# Tuning a nanobody against a Synechocystis DUF4351 protein

The target is a DUF4351 domain-containing protein from an unclassified Synechocystis.

Target sequence: MLQGIERGQKSLLLKQIRHRFGELNAVNLSRIDILTVPQLEQLGEVLLDCSDFAELEQWLAAQSETPERKI

Starting nanobody, numbered sequentially along the chain: QVQLQESGGGLVQPGGSLRLSCAASGTDFDFDLVGWYRQAPGKERELVASIEDYSSISYAESVEGRFTISRDNVKNTLYLQMNSLKPEDTAMYYCRDFLSSSWGQGTQVTVSS

The predicted pose of the binder on its target:
């Protein structure tokens, strides 16, 4: 169940981003790939609200700046 | 559940070449968006190359021009051709299926004189 939800969210979000902004570079693609389910939900809201790719990139970078590892 | 198995790693001198392979199997496999990550000791995994469909390929800037990702959809196999290898390419290399969130076990690449 949760795996299917994550797959659906990630697939849809990637298609929407590519449609609006074109191809993602490796850094931004990896930032999206590793998002948790709550972060993917947040990305959906950010994507609806953002005006340009720079705003989206800033949000993605902010998710990566807090390296909360489960060490 | 998807299973990914990497191979082709090894020890190579600077300037050398290696070709990595990732064999995919499983009943839920969807090879639509796949790629290679690497992780050097003490660092986070970084995406090295990805391929979506037949036309959407991304490379990390540090490997562009030296690495080539490809896939064989008949064999369900993902490849990474690595040329002009440098010591900074030393890492464990992992195959990744983005949509199933699956990782392989990793294959070690060591570039050392």

Every structure and binding outcome here comes from computation rather than experiment.

## Trial 1: Ser100→Asp

The Ser100→Asp variant is predicted to bind about as well as the starting nanobody. In the binder's CDR3 loop, Ser100 has no stable contact, and Asp only grazes target Gln3 and Arg7. That arginine gains a backbone hydrogen bond from binder Leu99 but loses its salt bridge with binder Asp30, perhaps an even trade. The starting sequence remains the working design.

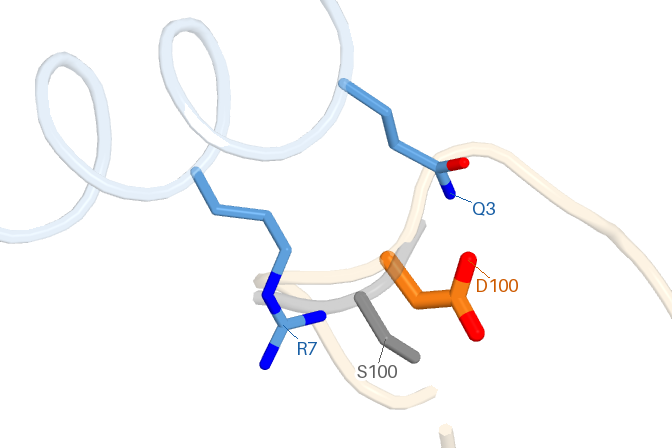
Ser100→Asp near target Gln3 and Arg7, with the old side chain gray, the new one orange and target residues blue. The close-ups each come from a single predicted structure, whose polar contacts are dashed; the discussion ignores those that don't recur across predictions.

## Trial 2: Glu52→Leu and Ser100→Asp

With Glu52→Leu and Ser100→Asp installed, the nanobody is expected to be a better binder. In CDR2, Glu52 forms a salt bridge with target Arg18, whereas Leu packs against both Arg18 and target Leu29. The neighboring binder Asp53 takes over the salt bridge, so the loop adds hydrophobic contact and still pairs with the charge.

Asp100 behaves much as it does alone, which points to Leu52 as the likely source of the gain. Both substitutions enter the working design.

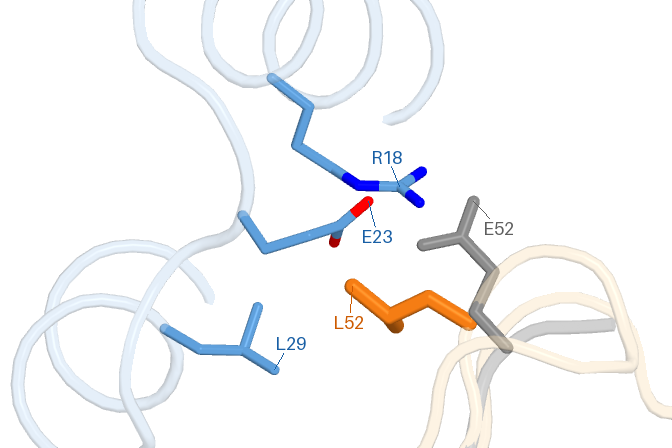
Glu52→Leu with target Arg18, Glu23 and Leu29.

## Trial 3: Asp32→Gly, Ser58→Tyr and Phe98→Ile

After Asp32→Gly, Ser58→Tyr and Phe98→Ile, the complex is predicted to form far less readily. Beforehand, binder Asp32 has no lasting contact, Ser58 brushes target Leu24, and Phe98 rests against target Leu29 and Asp33. The variant cannot be placed reliably on the target, so there are no new contacts to explain the drop, and no single substitution can be blamed. All three are discarded.

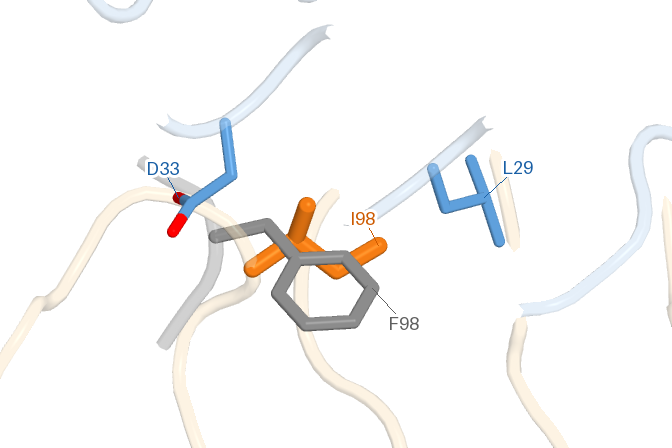
Phe98→Ile with target Leu29 and Asp33.

## Trial 4: Asp53→Gly and Ser101→Thr

The variant carrying Asp53→Gly and Ser101→Thr is predicted to bind less tightly than the working design. Glycine removes the salt bridges from binder Asp53 to target Lys15 and Arg18. In CDR3, Thr101 just reaches target Met1, where serine had no partner, and binder Asp97 gains a salt bridge with target Arg7. Losing the CDR2 charge is a plausible cause, though neither substitution is tested alone. Neither is kept.

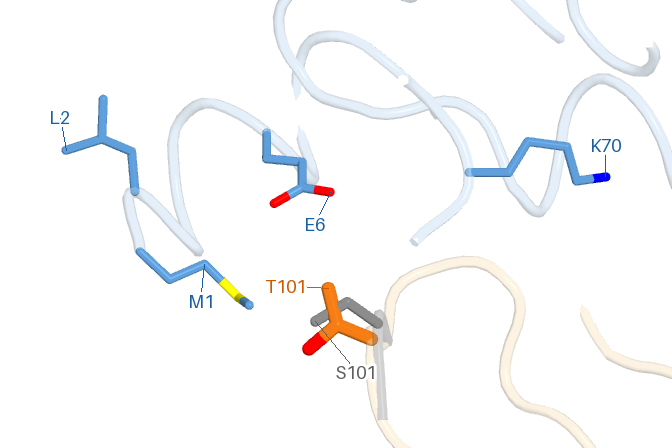
Ser101→Thr with target Met1, Leu2, Glu6 and Lys70.

## Trial 5: Ser101→Asn

With Ser101→Asn in place, the nanobody is expected to be a poorer binder. Ser101 makes no persistent contact, while Asn lightly touches target Glu6, and the nanobody shifts on the target. That shift may matter more than the faint new contact. The working design keeps serine.

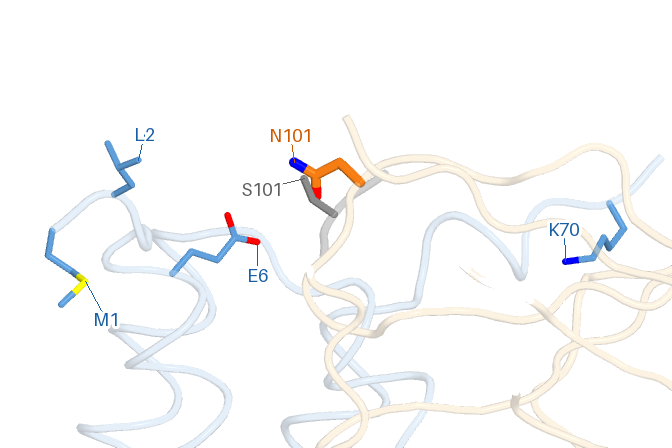
Ser101→Asn with target Met1, Leu2, Glu6 and Lys70.

## Trial 6: Ser58→Val, Leu99→Ile and Ser101→Arg

After Ser58→Val, Leu99→Ile and Ser101→Arg, the modelled complex forms about as readily as before. Val58 replaces serine's glancing contact with packing against target Asn25, Ala26 and Leu29. Ile99 lies against target Gln3, Arg7 and Lys10, giving up leucine's contact with target Ser11 and its backbone hydrogen bond to Arg7. Arg101 adds a salt bridge with target Glu6 and a hydrogen bond to the backbone of target Leu35.

Meanwhile, binder Ser56 loses its hydrogen bond to target Glu23. Gains and losses may cancel, and the working design is unchanged.

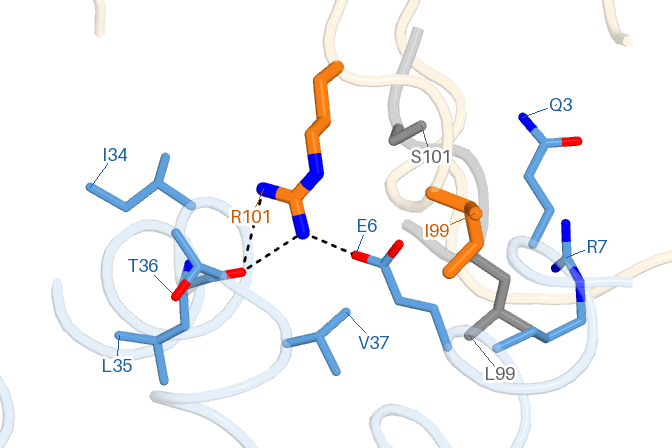
Ser101→Arg and Leu99→Ile with target residues including Gln3, Glu6, Arg7 and Leu35.

## Trial 7: Ser101→Gly

The Ser101→Gly variant is predicted to bind about as well as the working design. Neither residue holds on to the target, which suggests that the serine hydroxyl is dispensable. Binder Arg96 gains packing against target Asp33, and binder Asp100 forms a salt bridge with target Arg7, without a clear benefit. The substitution is not adopted.

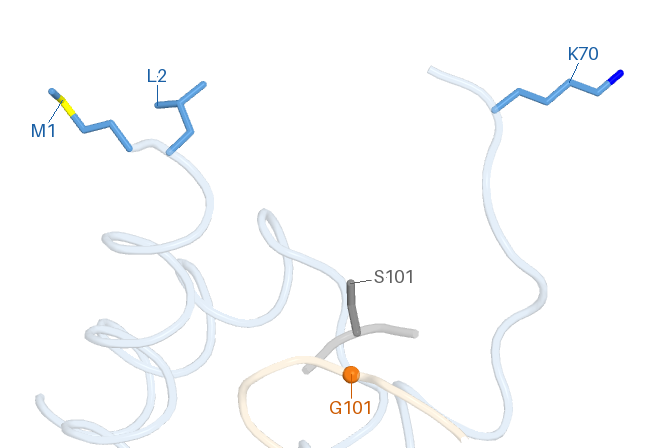
Ser101→Gly with target Met1, Leu2 and Lys70.

## Trial 8: Ser58→Ile

With Ser58→Ile installed, the nanobody is expected to be a stronger binder. Where serine only skims target Leu24, isoleucine settles against target Asn25 and Ala26, where a loop meets a helix. Its larger, branched, nonpolar side chain probably covers this surface more fully. Elsewhere, binder Leu33 now meets target Leu14, and binder Arg96 packs against target Asp33. Ile58 joins the working design.

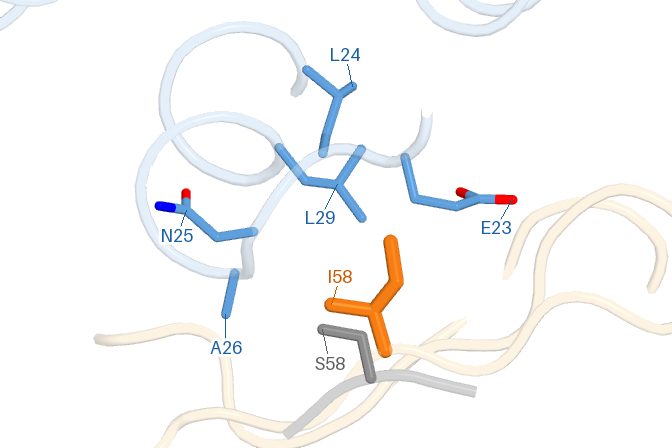
Ser58→Ile with target Glu23, Leu24, Asn25, Ala26 and Leu29.

## Trial 9: Phe98→Ile

After Phe98→Ile, the complex is predicted to form less readily. This CDR3 position keeps its backbone hydrogen bond to target Lys10 and its contact with target Asp33, but no longer reaches target Leu29. Binder Leu47, in the framework, also loses touch with target Ser30. The aromatic ring seems to span a stretch of helix that the smaller side chain cannot, and Phe98 stays.

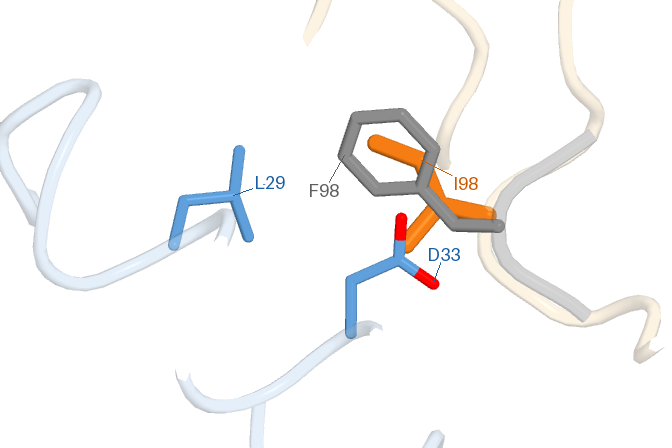
Phe98→Ile beside target Leu29 and Asp33.

## Trial 10: Ser56→Asn and Arg96→His

The variant with Ser56→Asn and Arg96→His is predicted to bind more weakly than the working design. Asn56 leans on target Arg18 without serine's hydrogen bond. His96 offers target Asp33 a hydrogen bond in place of arginine's salt bridge and packing. Binder Ile58 gains contact with target Leu24, while binder Leu47 loses target Ser30.

Histidine is shorter and mostly uncharged, so the lost salt bridge may outweigh any relief from removing a positive charge near target Lys10. The two effects cannot be separated, and both substitutions are dropped.

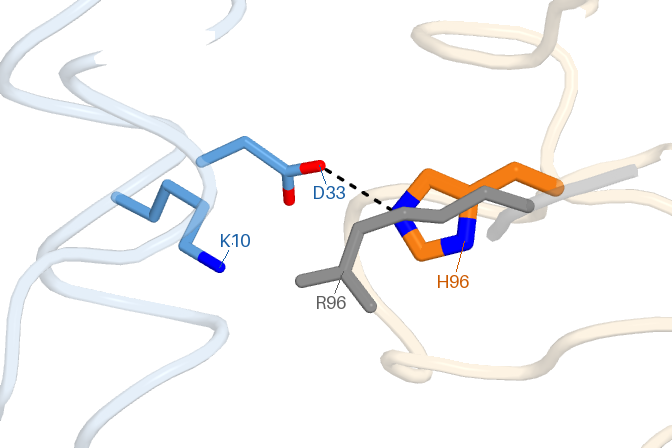
Arg96→His with target Lys10 and Asp33.

## Trial 11: Ser101→Gly

With Ser101→Gly installed, this time alongside Ile58, the nanobody is expected to be an equivalent binder. Serine has only a marginal contact with target Lys70 and glycine has none, so there is apparently little to lose. The working design stands.

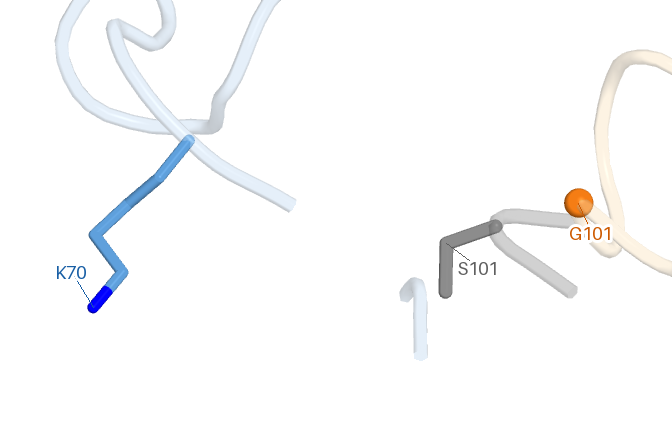
Ser101→Gly with target Lys70.

## Trial 12: Ile58→Leu

After Ile58→Leu, the modelled complex forms less readily. Leucine keeps the packing against target Asn25 and Ala26 and adds target Leu24 and Leu29, so the contacts do not explain the decline. Isoleucine branches closer to the backbone, and that shape may suit the site better. Ile58 is retained.

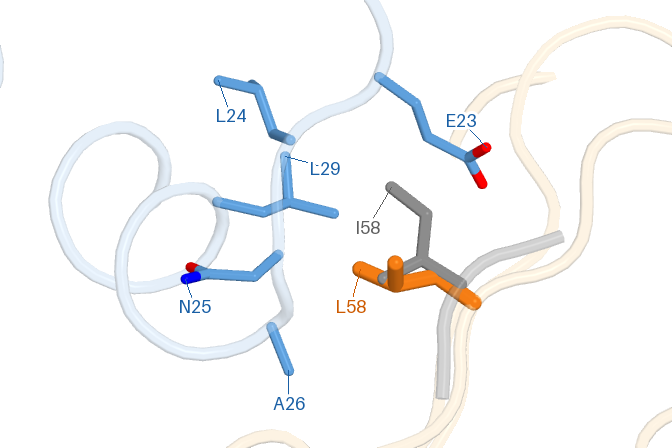
Ile58→Leu with target Glu23, Leu24, Asn25, Ala26 and Leu29.

## Trial 13: Leu33→Tyr and Ser101→Gly

The variant combining Leu33→Tyr and Ser101→Gly is predicted to bind more tightly than the working design. In CDR1, Tyr33 packs against target Leu14 as leucine did, while Gly101 gives up the faint touch on target Lys70. Binder Ile58 gains contact with target Glu23. Target Arg7 gains a salt bridge with binder Asp100 and loses its hydrogen bond to the backbone of binder Leu99.

Gly101 alone makes little difference, so tyrosine is the likelier contributor, perhaps by laying a broader face on the helix. Both are carried forward.

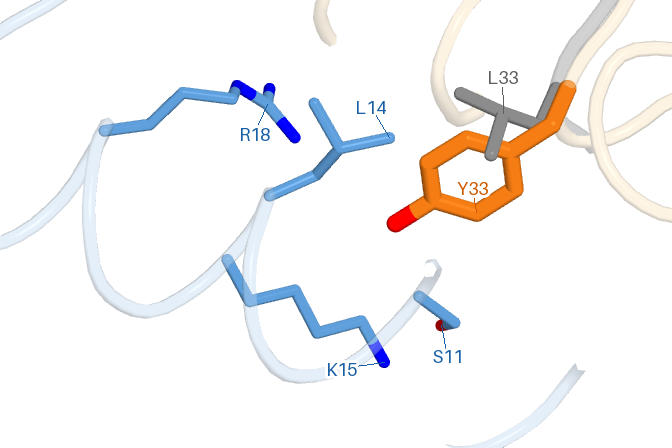
Leu33→Tyr with target Ser11, Leu14, Lys15 and Arg18.

## Trial 14: Phe29→Val and Ile57→Thr

With Phe29→Val and Ile57→Thr in place, the nanobody is expected to be a comparable binder. Neither position, in CDR1 and CDR2 respectively, engages the target before or after, which probably explains the tolerance. Binder Ile58 loses its contact with target Glu23 at no evident cost. Neither substitution is kept.

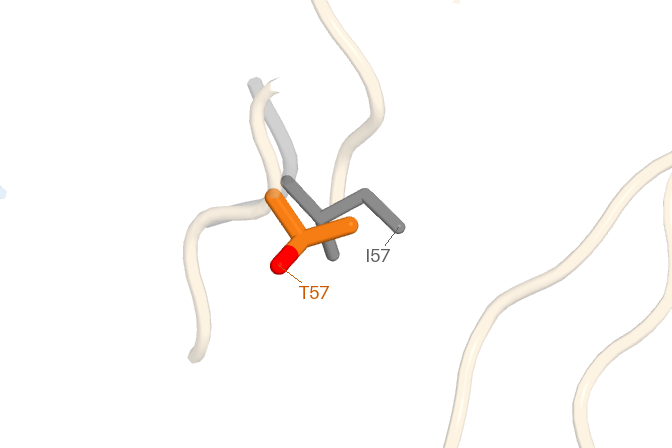
Ile57→Thr, with no target residue close enough to be drawn.

## Trial 15: Ser55→Gly, Phe98→Ile and Asp100→Ser

After Ser55→Gly, Phe98→Ile and Asp100→Ser, the complex is predicted to form more readily. The direct contacts do not account for this. Binder position 55 has no stable partner either way, and Ile98 again loses target Leu29. Restoring Ser100 removes a salt bridge with target Arg7 and a backbone-to-backbone hydrogen bond with target Leu2.

Elsewhere, target Arg18 now hydrogen-bonds to binder Tyr33 instead of binder Ser56. Binder Ile58 gains target Leu24, and binder Leu47 loses target Ser30. Glycine's flexibility might let CDR2 settle differently, but no variant isolates it. All three enter the working design, including Ile98, which was unfavorable alone in an earlier background.

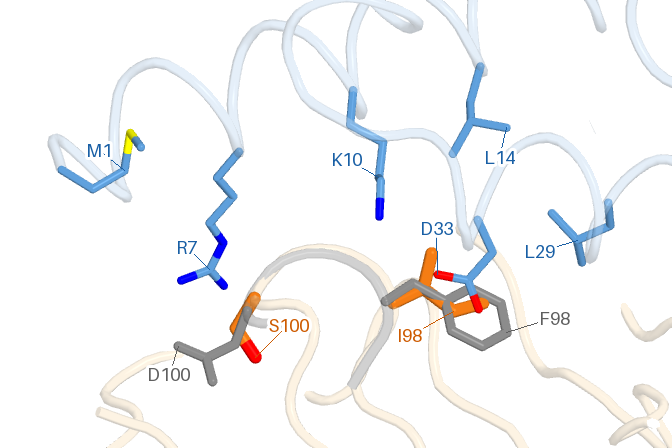
Phe98→Ile and Asp100→Ser with target residues including Arg7, Lys10, Leu29 and Asp33.

## Trial 16: Val34→Met and Ser56→Thr

The variant with Val34→Met and Ser56→Thr is predicted to bind about as well as the working design. Binder position 34 stays out of steady contact. Thr56 preserves serine's hydrogen bond to target Glu23, packs against it and adds a hydrogen bond to target Arg18. Binder Ile58 loses its own Glu23 contact, possibly offsetting those gains. Neither substitution is adopted.

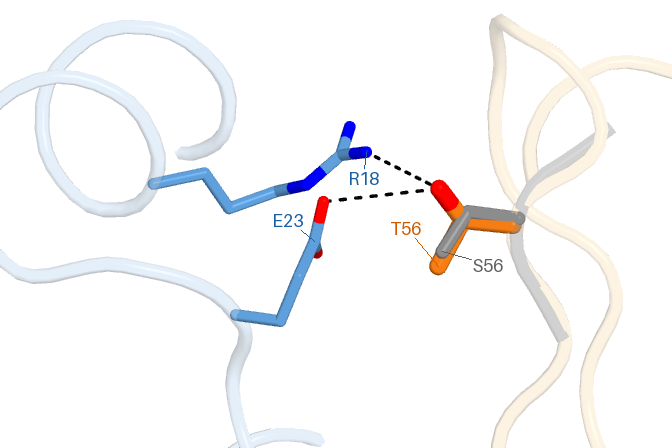
Ser56→Thr with target Arg18 and Glu23.

## The final design

The best design overall comes from trial 15 and carries Leu33→Tyr, Glu52→Leu, Ser55→Gly, Ser58→Ile, Phe98→Ile and Ser101→Gly. It is predicted to bind far better than the starting nanobody, with a confidently modelled interface.

Final sequence: QVQLQESGGGLVQPGGSLRLSCAASGTDFDFDYVGWYRQAPGKERELVASILDYGSIIYAESVEGRFTISRDNVKNTLYLQMNSLKPEDTAMYYCRDILSGSWGQGTQVTVSS

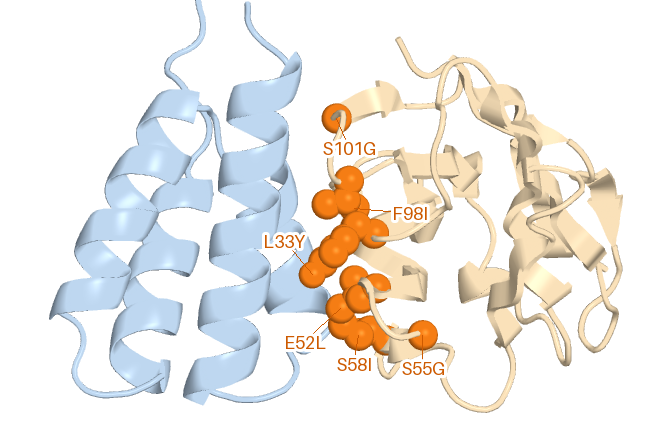
The whole final complex, with the target pale blue, the binder pale orange and side chains that differ from the start as orange spheres.

## What this target wants from a binder

The predictions favor nonpolar packing with polar partners close by. Around target Leu14, Arg18 and Leu29, that means leucine at binder position 52, an acidic residue at 53, and tyrosine at 33 to supply both a ring and a hydrogen bond. Along target Glu23 to Ala26, they favor isoleucine at binder position 58 over serine or leucine, and accept a small hydroxyl side chain at 56.

The favored designs also hold target Asp33 with binder Arg96 and framework Tyr37. Binder Leu47 covers target Ala26 and Leu29, and binder Leu99 lies along target Arg7, Lys10 and Ser11. Binder position 98 contributes a hydrophobic side chain and a backbone hydrogen bond: phenylalanine wins the direct comparison, though isoleucine works alongside Gly55 and Ser100.

The predictions argue against asparagine at binder position 101, where glycine or serine suffices. Less certainly, since other substitutions came with them, they discourage removing the charges of binder Asp53 and Arg96. The combination of Gly32, Tyr58 and Ile98 fares especially badly. Extra contacts alone do not reliably improve predicted binding, so each substitution is best judged in the design that will carry it.